# Review of a nanobody against a Geotoga petraea nucleotidyltransferase

The target was a predicted nucleotidyltransferase from Geotoga petraea, possibly a single domain of it. The site lay where its N-terminal helix runs beside a strand near the C-terminus. All structures and outcomes here came from computation, and none was measured in the laboratory.

Target sequence: MNKNIKNEIEKITNKIKDTENIKKIYLFGSYAYGNPNINSDIDLCIISDGNKRKIEIMNDIREKIGYSIDYPLDIIVYKPEEFIERANSKTSLENKISNNGVVIYEKRAS

Starting nanobody: EVQLLESGGGEVQPGGSLRLSCAASGFNVRNYFMSWYRQAPGKQREWVSTIEPGFFTNYAESVKGRFTISRDNAKNTLYLQMSSLRAEDTAVYYCAKIAYFGFSEGYSESSVDYWGQGTLVTVKP

Here is the predicted structure of the unmutated complex.
């Protein structure tokens, strides 16, 4: 993963990690396990255990990120139990993320 | 329960080699940034090396060219191959699970979620 992408991912993570009860963020797709090019999306899978609905969580995340990012960004939000259940299917996107995704943020155990 | 168990430490002559292992449980090392740190007697703990998912590696300047970090995802184990050892490499070496991507923090200890108990490496004077 090149330095410019690392800096962008770190910037995004820092904007959102302390909000919205985020438990874990996976990087997935070409930047995690593929061959990215200049047009590739940064693909983030965000696991949140807060009480808000997923659409509200997504809106809050996009507001905090704003328009200051240099790369196309794709975000999927899950509740923890939902992600675990979907990841049980061997052919699912969630299974691929669980096995091959890069954990770029995980809330510390308390 | 997350556990990190280091092994492979010992006493060695200058110029010698050792391979450290860190057996992980409770998570898959393949998904995480994993690091080695070390602490010499009376010194602050310092970063040694980090391996990213996807086999990219980074090293402290003091160990570049002498140490190699690696992992075996099937065994869920992190390694540090140390060669051309010097007296200043004497330290307790710690395996670390990284909680978040903190590149701009210079691999600060603040990003570490769990530490191993450490394994002592002694390079004779």
């Amino acid at each position: 993963m090149n330095k410019n992408i690392k800096n962008e991912i770190e910037k995004i993570t820092n904007k959102i990690k302390d909000t919205e009860n985020i438990k874990k963020i996976y990087l997935f797709g070409s930047y995690a396990y593929g061959n990215p090019n200049i047009n590739s999306d940064i693909d983030l899978c965000i696991i949140s255990d807060g009480n808000k609905r997923k659409i509200e969580i997504m809106n809050d995340i996009r507001e905090k990120i704003g328009y200051s990012i240099d790369y196309p960004l794709d975000i999927i939000v899950y509740k923890p139990e939902e992600f675990i259940e979907r990841a049980n299917s061997k052919t699912s996107l969630e299974n691929k993320i669980s096995n091959n995704g890069v954990v770029i943020y995980e809330k510390r155990a308390s | 329960e997350v556990q990190l168990l280091e092994s492979g430490g010992g006493e060695v002559q200058p110029g010698g080699s050792l391979r450290l292992s860190c057996a992980a449980s409770g998570f898959n090392v393949r998904n995480y940034f994993m690091s080695w740190y070390r602490q010499a007697p009376g010194k602050q703990r310092e970063w040694v090396s980090t391996i990213e998912p996807g086999f990219f590696t980074n090293y402290a300047e003091s160990v570049k060219g002498r140490f190699t970090i690696s992992r075996d995802n099937a065994k869920n184990t992190l390694y540090l191959q140390m060669s051309s050892l010097r007296a200043e490499d004497t330290a307790v070496y710690y395996c670390a699970k990284i909680a978040y991507f903190g590149f701009s923090e210079g691999y600060s200890e603040s990003s570490v979620d769990y530490w191993g108990q450490g394994t002592l490496v002694t390079v004779k004077p």

Numbering is sequential along each chain and follows no antibody scheme. All changes were in the nanobody, and each design was built on the best one so far, called the reference.

Design 1. Y100T+F101Y+F103I altered CDR3, where Y100 lay against target Y105, F101 against target K6, I9, E10 and I104, and F103 against target K3. Predicted affinity decreased. The nanobody shifted, and its Y101 lacked the backbone hydrogen bond F101 had made to target I104. The added hydroxyl may have suited this partly hydrophobic spot poorly, though no change was isolated.

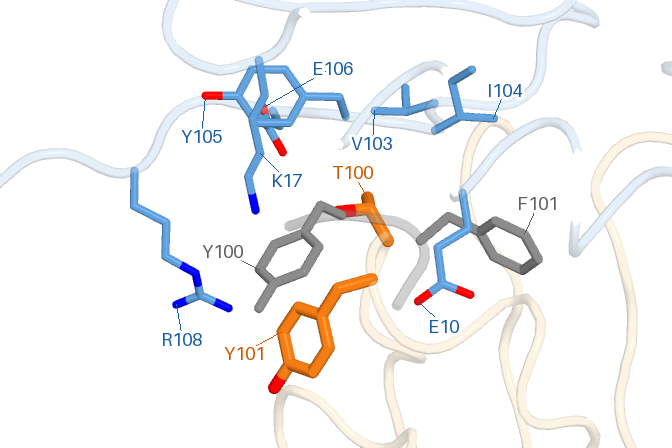
F101Y and Y100T near target E10, I104 and Y105, with old side chains gray, new ones orange and target residues blue. Throughout, dashed lines are the polar contacts of just the one model drawn; the text counts only contacts that most of the models share.

Design 2. N58Y enlarged a CDR2 residue that only grazed target K6. The change was predicted to be damaging. The tyrosine gained a hydrogen bond to that lysine, so the contacts did not explain the loss.

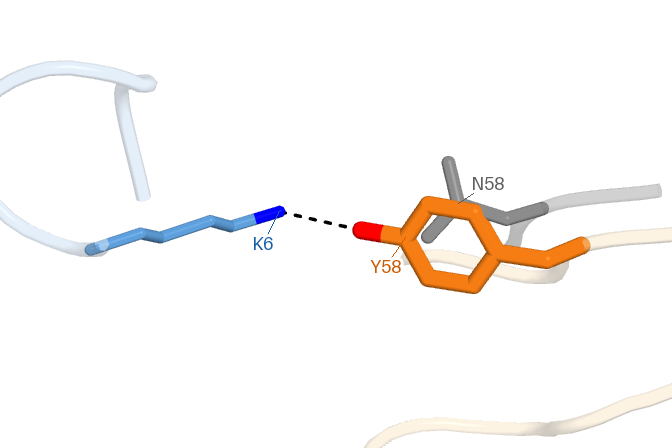
N58Y beside target K6.

Design 3. A99Y replaced a CDR3 alanine whose backbone paired with that of target E106. Predicted affinity increased, and this became the reference. The tyrosine kept the pairing and rested against target R108. An aromatic ring packs well on arginine, which probably outweighed the hydrogen bonds lost elsewhere to target N99 and R108.

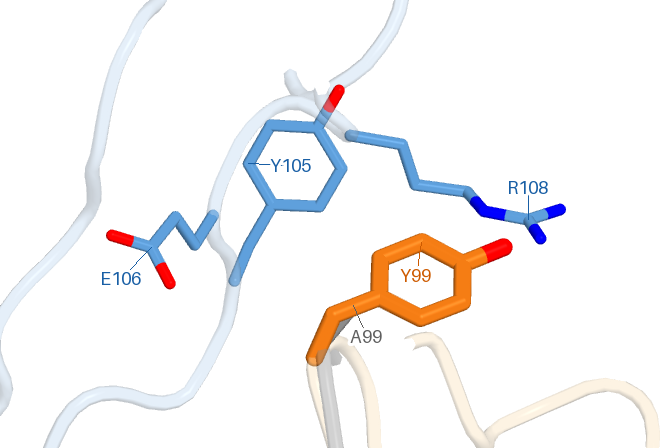
A99Y with target Y105, E106 and R108.

Design 4. Y32V+Y100Q replaced two tyrosines. Y32 had touched target V103 and hydrogen-bonded to target E106, while Y100 by now reached target T13, N14, K17 and Y105. The pair lowered predicted affinity. Q100 kept those partners, but V32 lost target E106, making the shortened CDR1 residue the likelier cause.

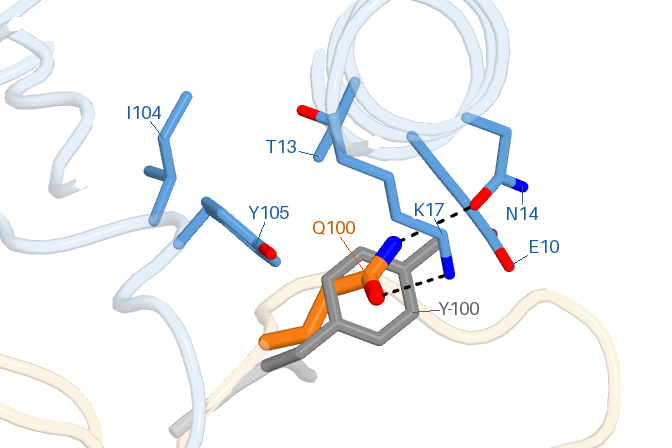
Y100Q among target T13, N14, K17 and Y105.

Design 5. In R30N+N31H+F103Q, the old CDR1 residues had hydrogen-bonded to the target backbone, R30 at N99 and N31 at S98, G101 and V103, while F103 had covered target K6 and E10. Predicted affinity fell sharply. Binder N30 made no lasting contact, and H31 lost the bond to target S98. A poorer CDR1 fit may have been responsible.

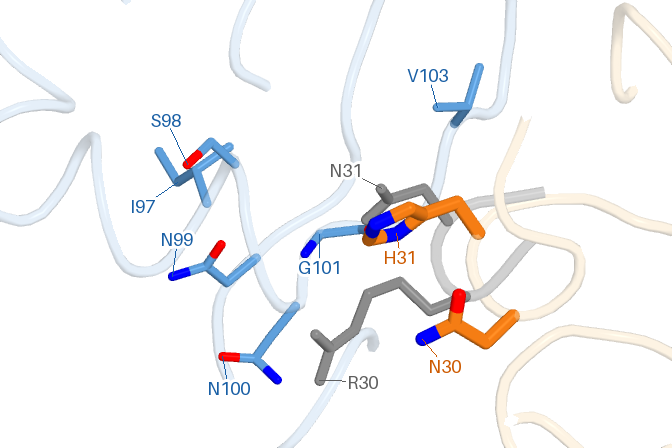
N31H and R30N near target S98, N99, G101 and V103.

Design 6. F56L+Y99N+Y100P changed residues that had met target M1, target E106 and R108, and the target patch around K17, respectively. This was predicted to be severely damaging. Position 99 disengaged, L56 scarcely reached its partner, and P100 moved to target V103 and I104. Proline restricts the backbone and may have disrupted the neighbouring strand pairing.

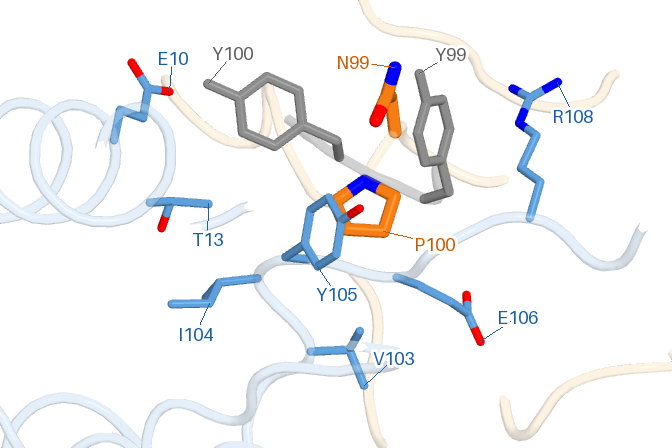
Y100P and Y99N with target V103, I104, E106 and R108.

Design 7. E52D+P53E+K97Q altered the salt bridges from E52 to target K6 and from K97 to target E106, along with the proline lying on target V102. Predicted affinity decreased greatly, and no reliable binding mode emerged. Shortening one bridging residue, neutralising the other and placing a charge against valine could each have contributed.

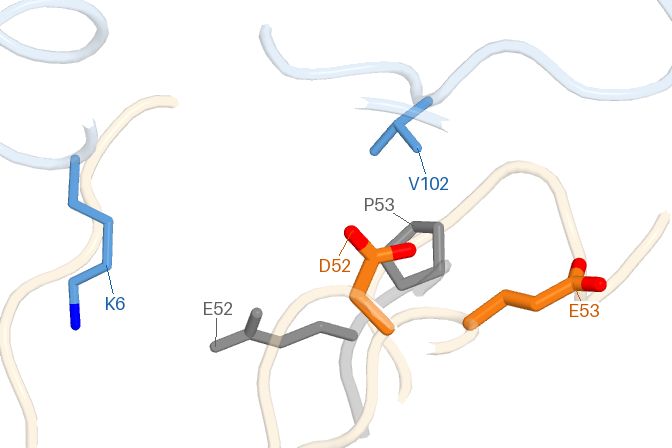
P53E and E52D with target K6 and V102.

Design 8. N31F+G102N replaced the asparagine bonded to the backbone of target S98, G101 and V103, and a glycine that skimmed target E10. The predicted damage was large, and the nanobody could not be placed with confidence. Phenylalanine cannot supply asparagine's side-chain hydrogen bonds, a plausible cause, although G102N may have shared the blame.

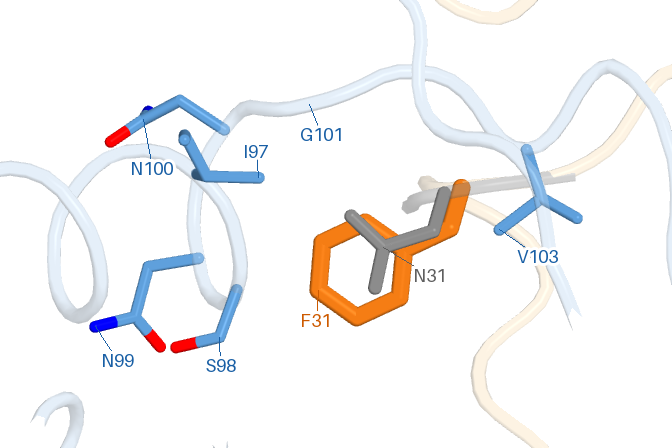
N31F near target S98, G101 and V103.

Design 9. P53A+D113I changed the proline against target V102 and an aspartate close to the like charge of target E106. Predicted affinity dropped steeply. A53 still met the valine, but I113 found no stable partner and Y99 lost its hold on target E106 and R108. Any relief of repulsion was apparently outweighed by a rearranged CDR3.

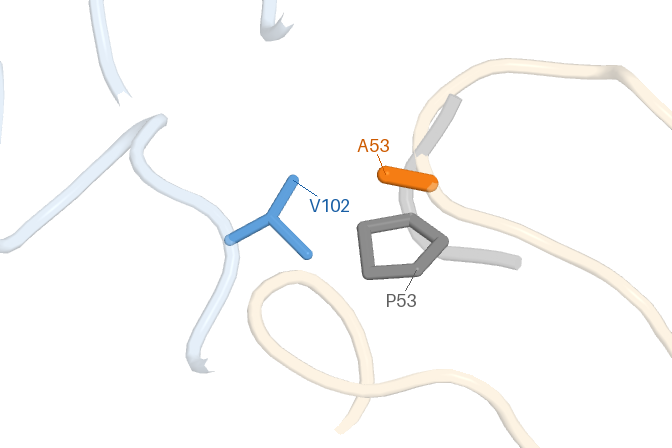
P53A against target V102.

Design 10. F103Q alone replaced the ring lying over target K6 and E10. It was predicted to be tolerated, with no clear gain, and was not kept. The packing disappeared, but the backbone bond to target E10 survived and binder E105 gained a salt bridge to target K3. The ring seemed dispensable, which pointed to the CDR1 changes as the trouble in design 5.

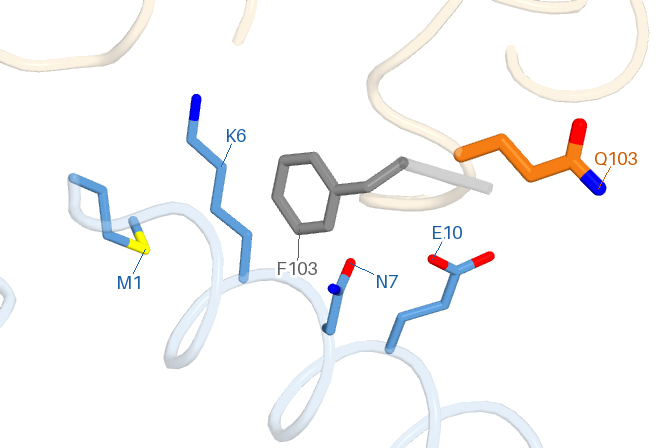
F103Q with target K6, N7 and E10.

Design 11. Y99V replaced the tyrosine that paired with target E106 and leaned on target R108. Predicted affinity was about the same, and the reference stood. Valine preserved the backbone bond and packed against target E106, while binder S110 bonded to target R108. These contacts may have compensated for the ring.

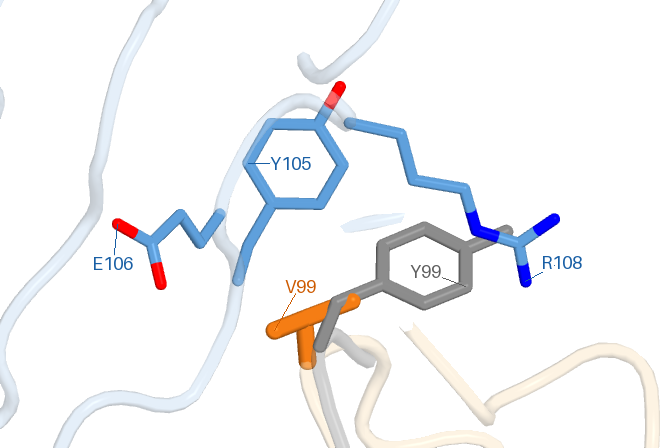
Y99V beside target Y105, E106 and R108.

Design 12. R30T+Y100L changed the arginine bonded to target N99 and the tyrosine spanning target T13, N14, K17 and Y105. The pair was predicted to be tolerated, leaving the reference unchanged. T30 hardly reached the target, and L100 retained only target K17 and Y105. The lost hydrogen bonds therefore looked nonessential, making N31H the stronger suspect in design 5.

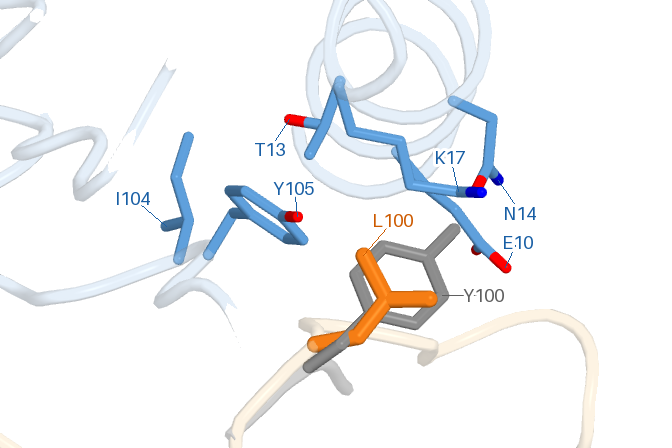
Y100L among target T13, N14, K17 and Y105.

Design 13. Y32K replaced the ring that lay on target V103 and hydrogen-bonded to target E106. This single change greatly decreased predicted affinity and left no dependable pose. Although lysine could in principle pair with the glutamate, the position seemed to need tyrosine's broad surface and hydroxyl, consistent with design 4.

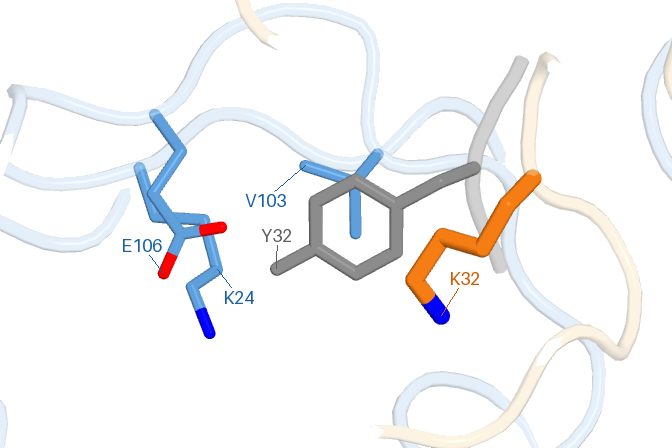
Y32K with target K24, V103 and E106.

Design 14. Y99K+Y100F changed the adjacent tyrosines, one on target E106 and R108, the other on target T13, N14, K17 and Y105. A large decrease in predicted affinity followed. Both new residues made only glancing contact, and the backbone pairing at 99 was gone. The lysine may have been repelled by target R108, though its effect was not separated from that of Y100F.

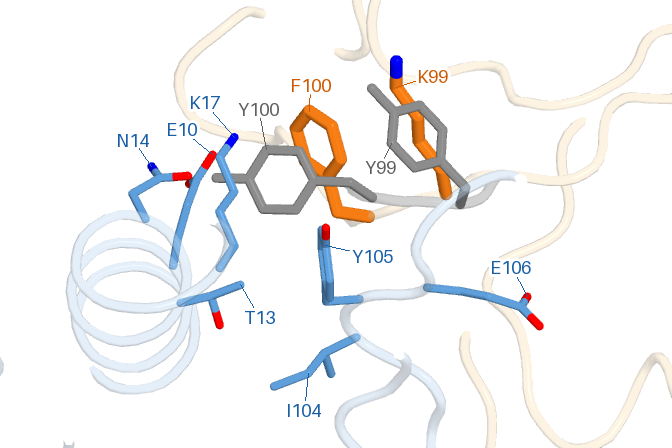
Y100F and Y99K near target E10, I104, Y105 and E106.

Design 15. F33L+Y100A removed the rings contacting target V102 and the patch around target K17, respectively. Together they were predicted to be highly damaging. The nanobody shifted, L33 came away from the target, and A100 settled on target V103 and Y105. Losing bulk at both places probably loosened the fit along the strand.

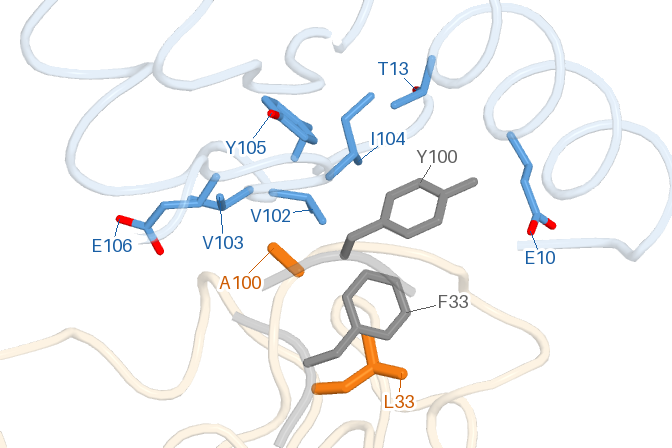
Y100A and F33L with target V102, V103 and Y105.

Design 16. F33R+Y100F+F101Y changed the same two rings, plus F101, which in this reference only brushed target I104. Predicted affinity was much lower. R33 had no stable contact, F100 moved to target V102 and I104, and Y101 took over target T13, N14 and K17. The salt bridge to target K6 and the pairing with target E106 were lost, suggesting that CDR3 had slipped out of register.

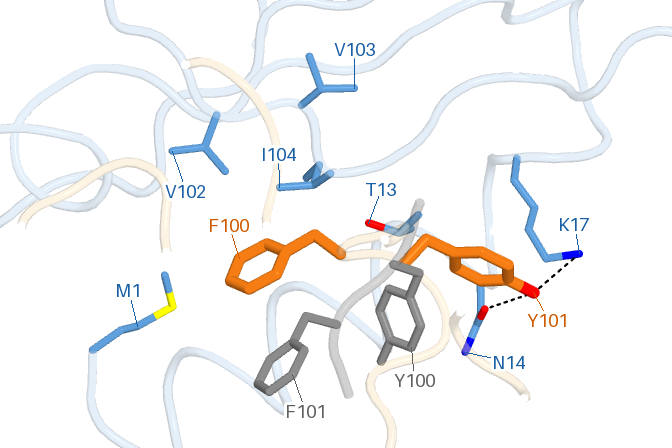
Y100F and F101Y near target T13, K17, V102 and I104, with the old binder superposed on the new pose.

Design 17. G54A+F101L+F103S changed a glycine with no regular partner, the ring brushing target I104 and the ring over target K6 and E10. The combination was predicted to be advantageous and became the reference. L101 packed against target I104 and paired with its backbone, and binder F33 and E52 gained target M1. A54 and S103 made only faint contact. Leucine's fit beside the strand was a plausible reason, but it was not tested alone.

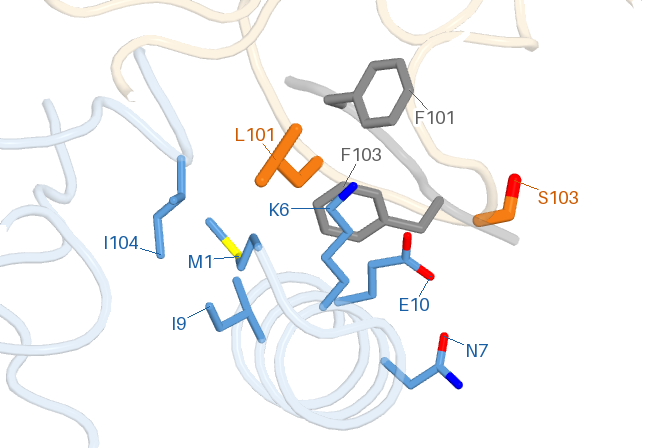
F101L and F103S with target M1, K6, E10 and I104.

Design 18. G102H+G106S replaced two CDR3 glycines, the first just within reach of target E10 and N14, the second without a lasting contact. Predicted affinity rose, and both changes were carried forward. H102 hydrogen-bonded to target E10 and binder S103 engaged target N7 and E10, while S106 stayed uninvolved. The polar contacts, a less flexible loop, or both may have helped.

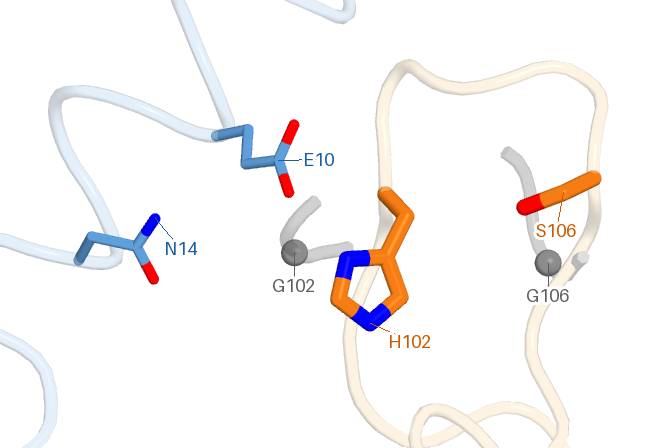
G102H and G106S with target E10 and N14.

Design 19. Y99E+L101H changed the residues that paired with the backbone of target E106 and I104 and also touched target R108 and M1, respectively. The changes were predicted to be severely damaging, and no trustworthy pose remained. Charged or polar side chains probably could not replace the packing around these backbone bonds, even with a target arginine near the new glutamate.

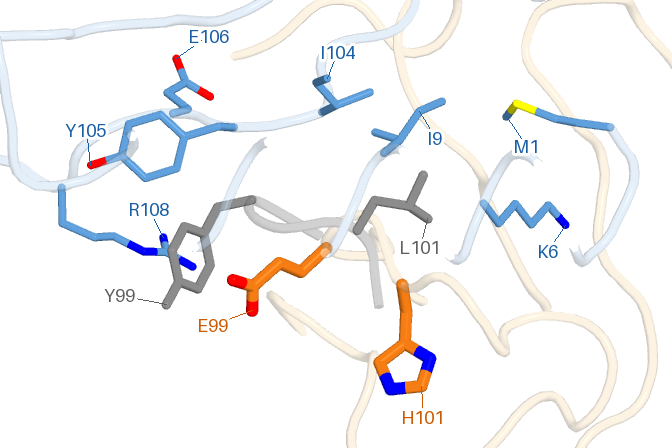
L101H and Y99E with target M1, I104, E106 and R108.

The best overall was design 18, carrying G54A+A99Y+F101L+G102H+F103S+G106S. Its predicted affinity was far above that of the starting nanobody, and its interface was modelled with confidence.

Final nanobody: EVQLLESGGGEVQPGGSLRLSCAASGFNVRNYFMSWYRQAPGKQREWVSTIEPAFFTNYAESVKGRFTISRDNAKNTLYLQMSSLRAEDTAVYYCAKIYYLHSSESYSESSVDYWGQGTLVTVKP

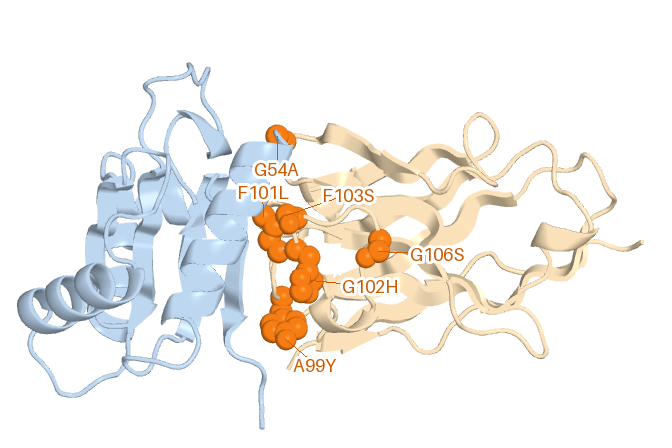
The final complex, with the target pale blue, the nanobody pale orange and side chains that differ from the start as orange spheres.

The predictions favored a binder that paired its backbone with the target strand, through positions 31, 101 and 99 to target V103, I104 and E106. The preferred side chains were asparagine at 31 for further hydrogen bonds, leucine at 101 for hydrophobic packing, and tyrosine or valine at 99. Around them, the best design kept Y32 on target V103 and E106, F33 and P53 on target V102, and salt bridges from E52 to target K6 and from K97 to target E106.

Along the helix, the predictions favored polar residues at binder 102 and 103 facing target E10, and a sizeable side chain such as tyrosine or leucine at 100. Binder R30 and the ring at 103 appeared replaceable. Y32K and N58Y were each unfavorable alone. On the weaker evidence of combined changes, the predictions also argued against bulky rings at 31, charge at 99, proline or alanine at 100, and replacing the binder's F33, P53 or salt-bridging E52 and K97.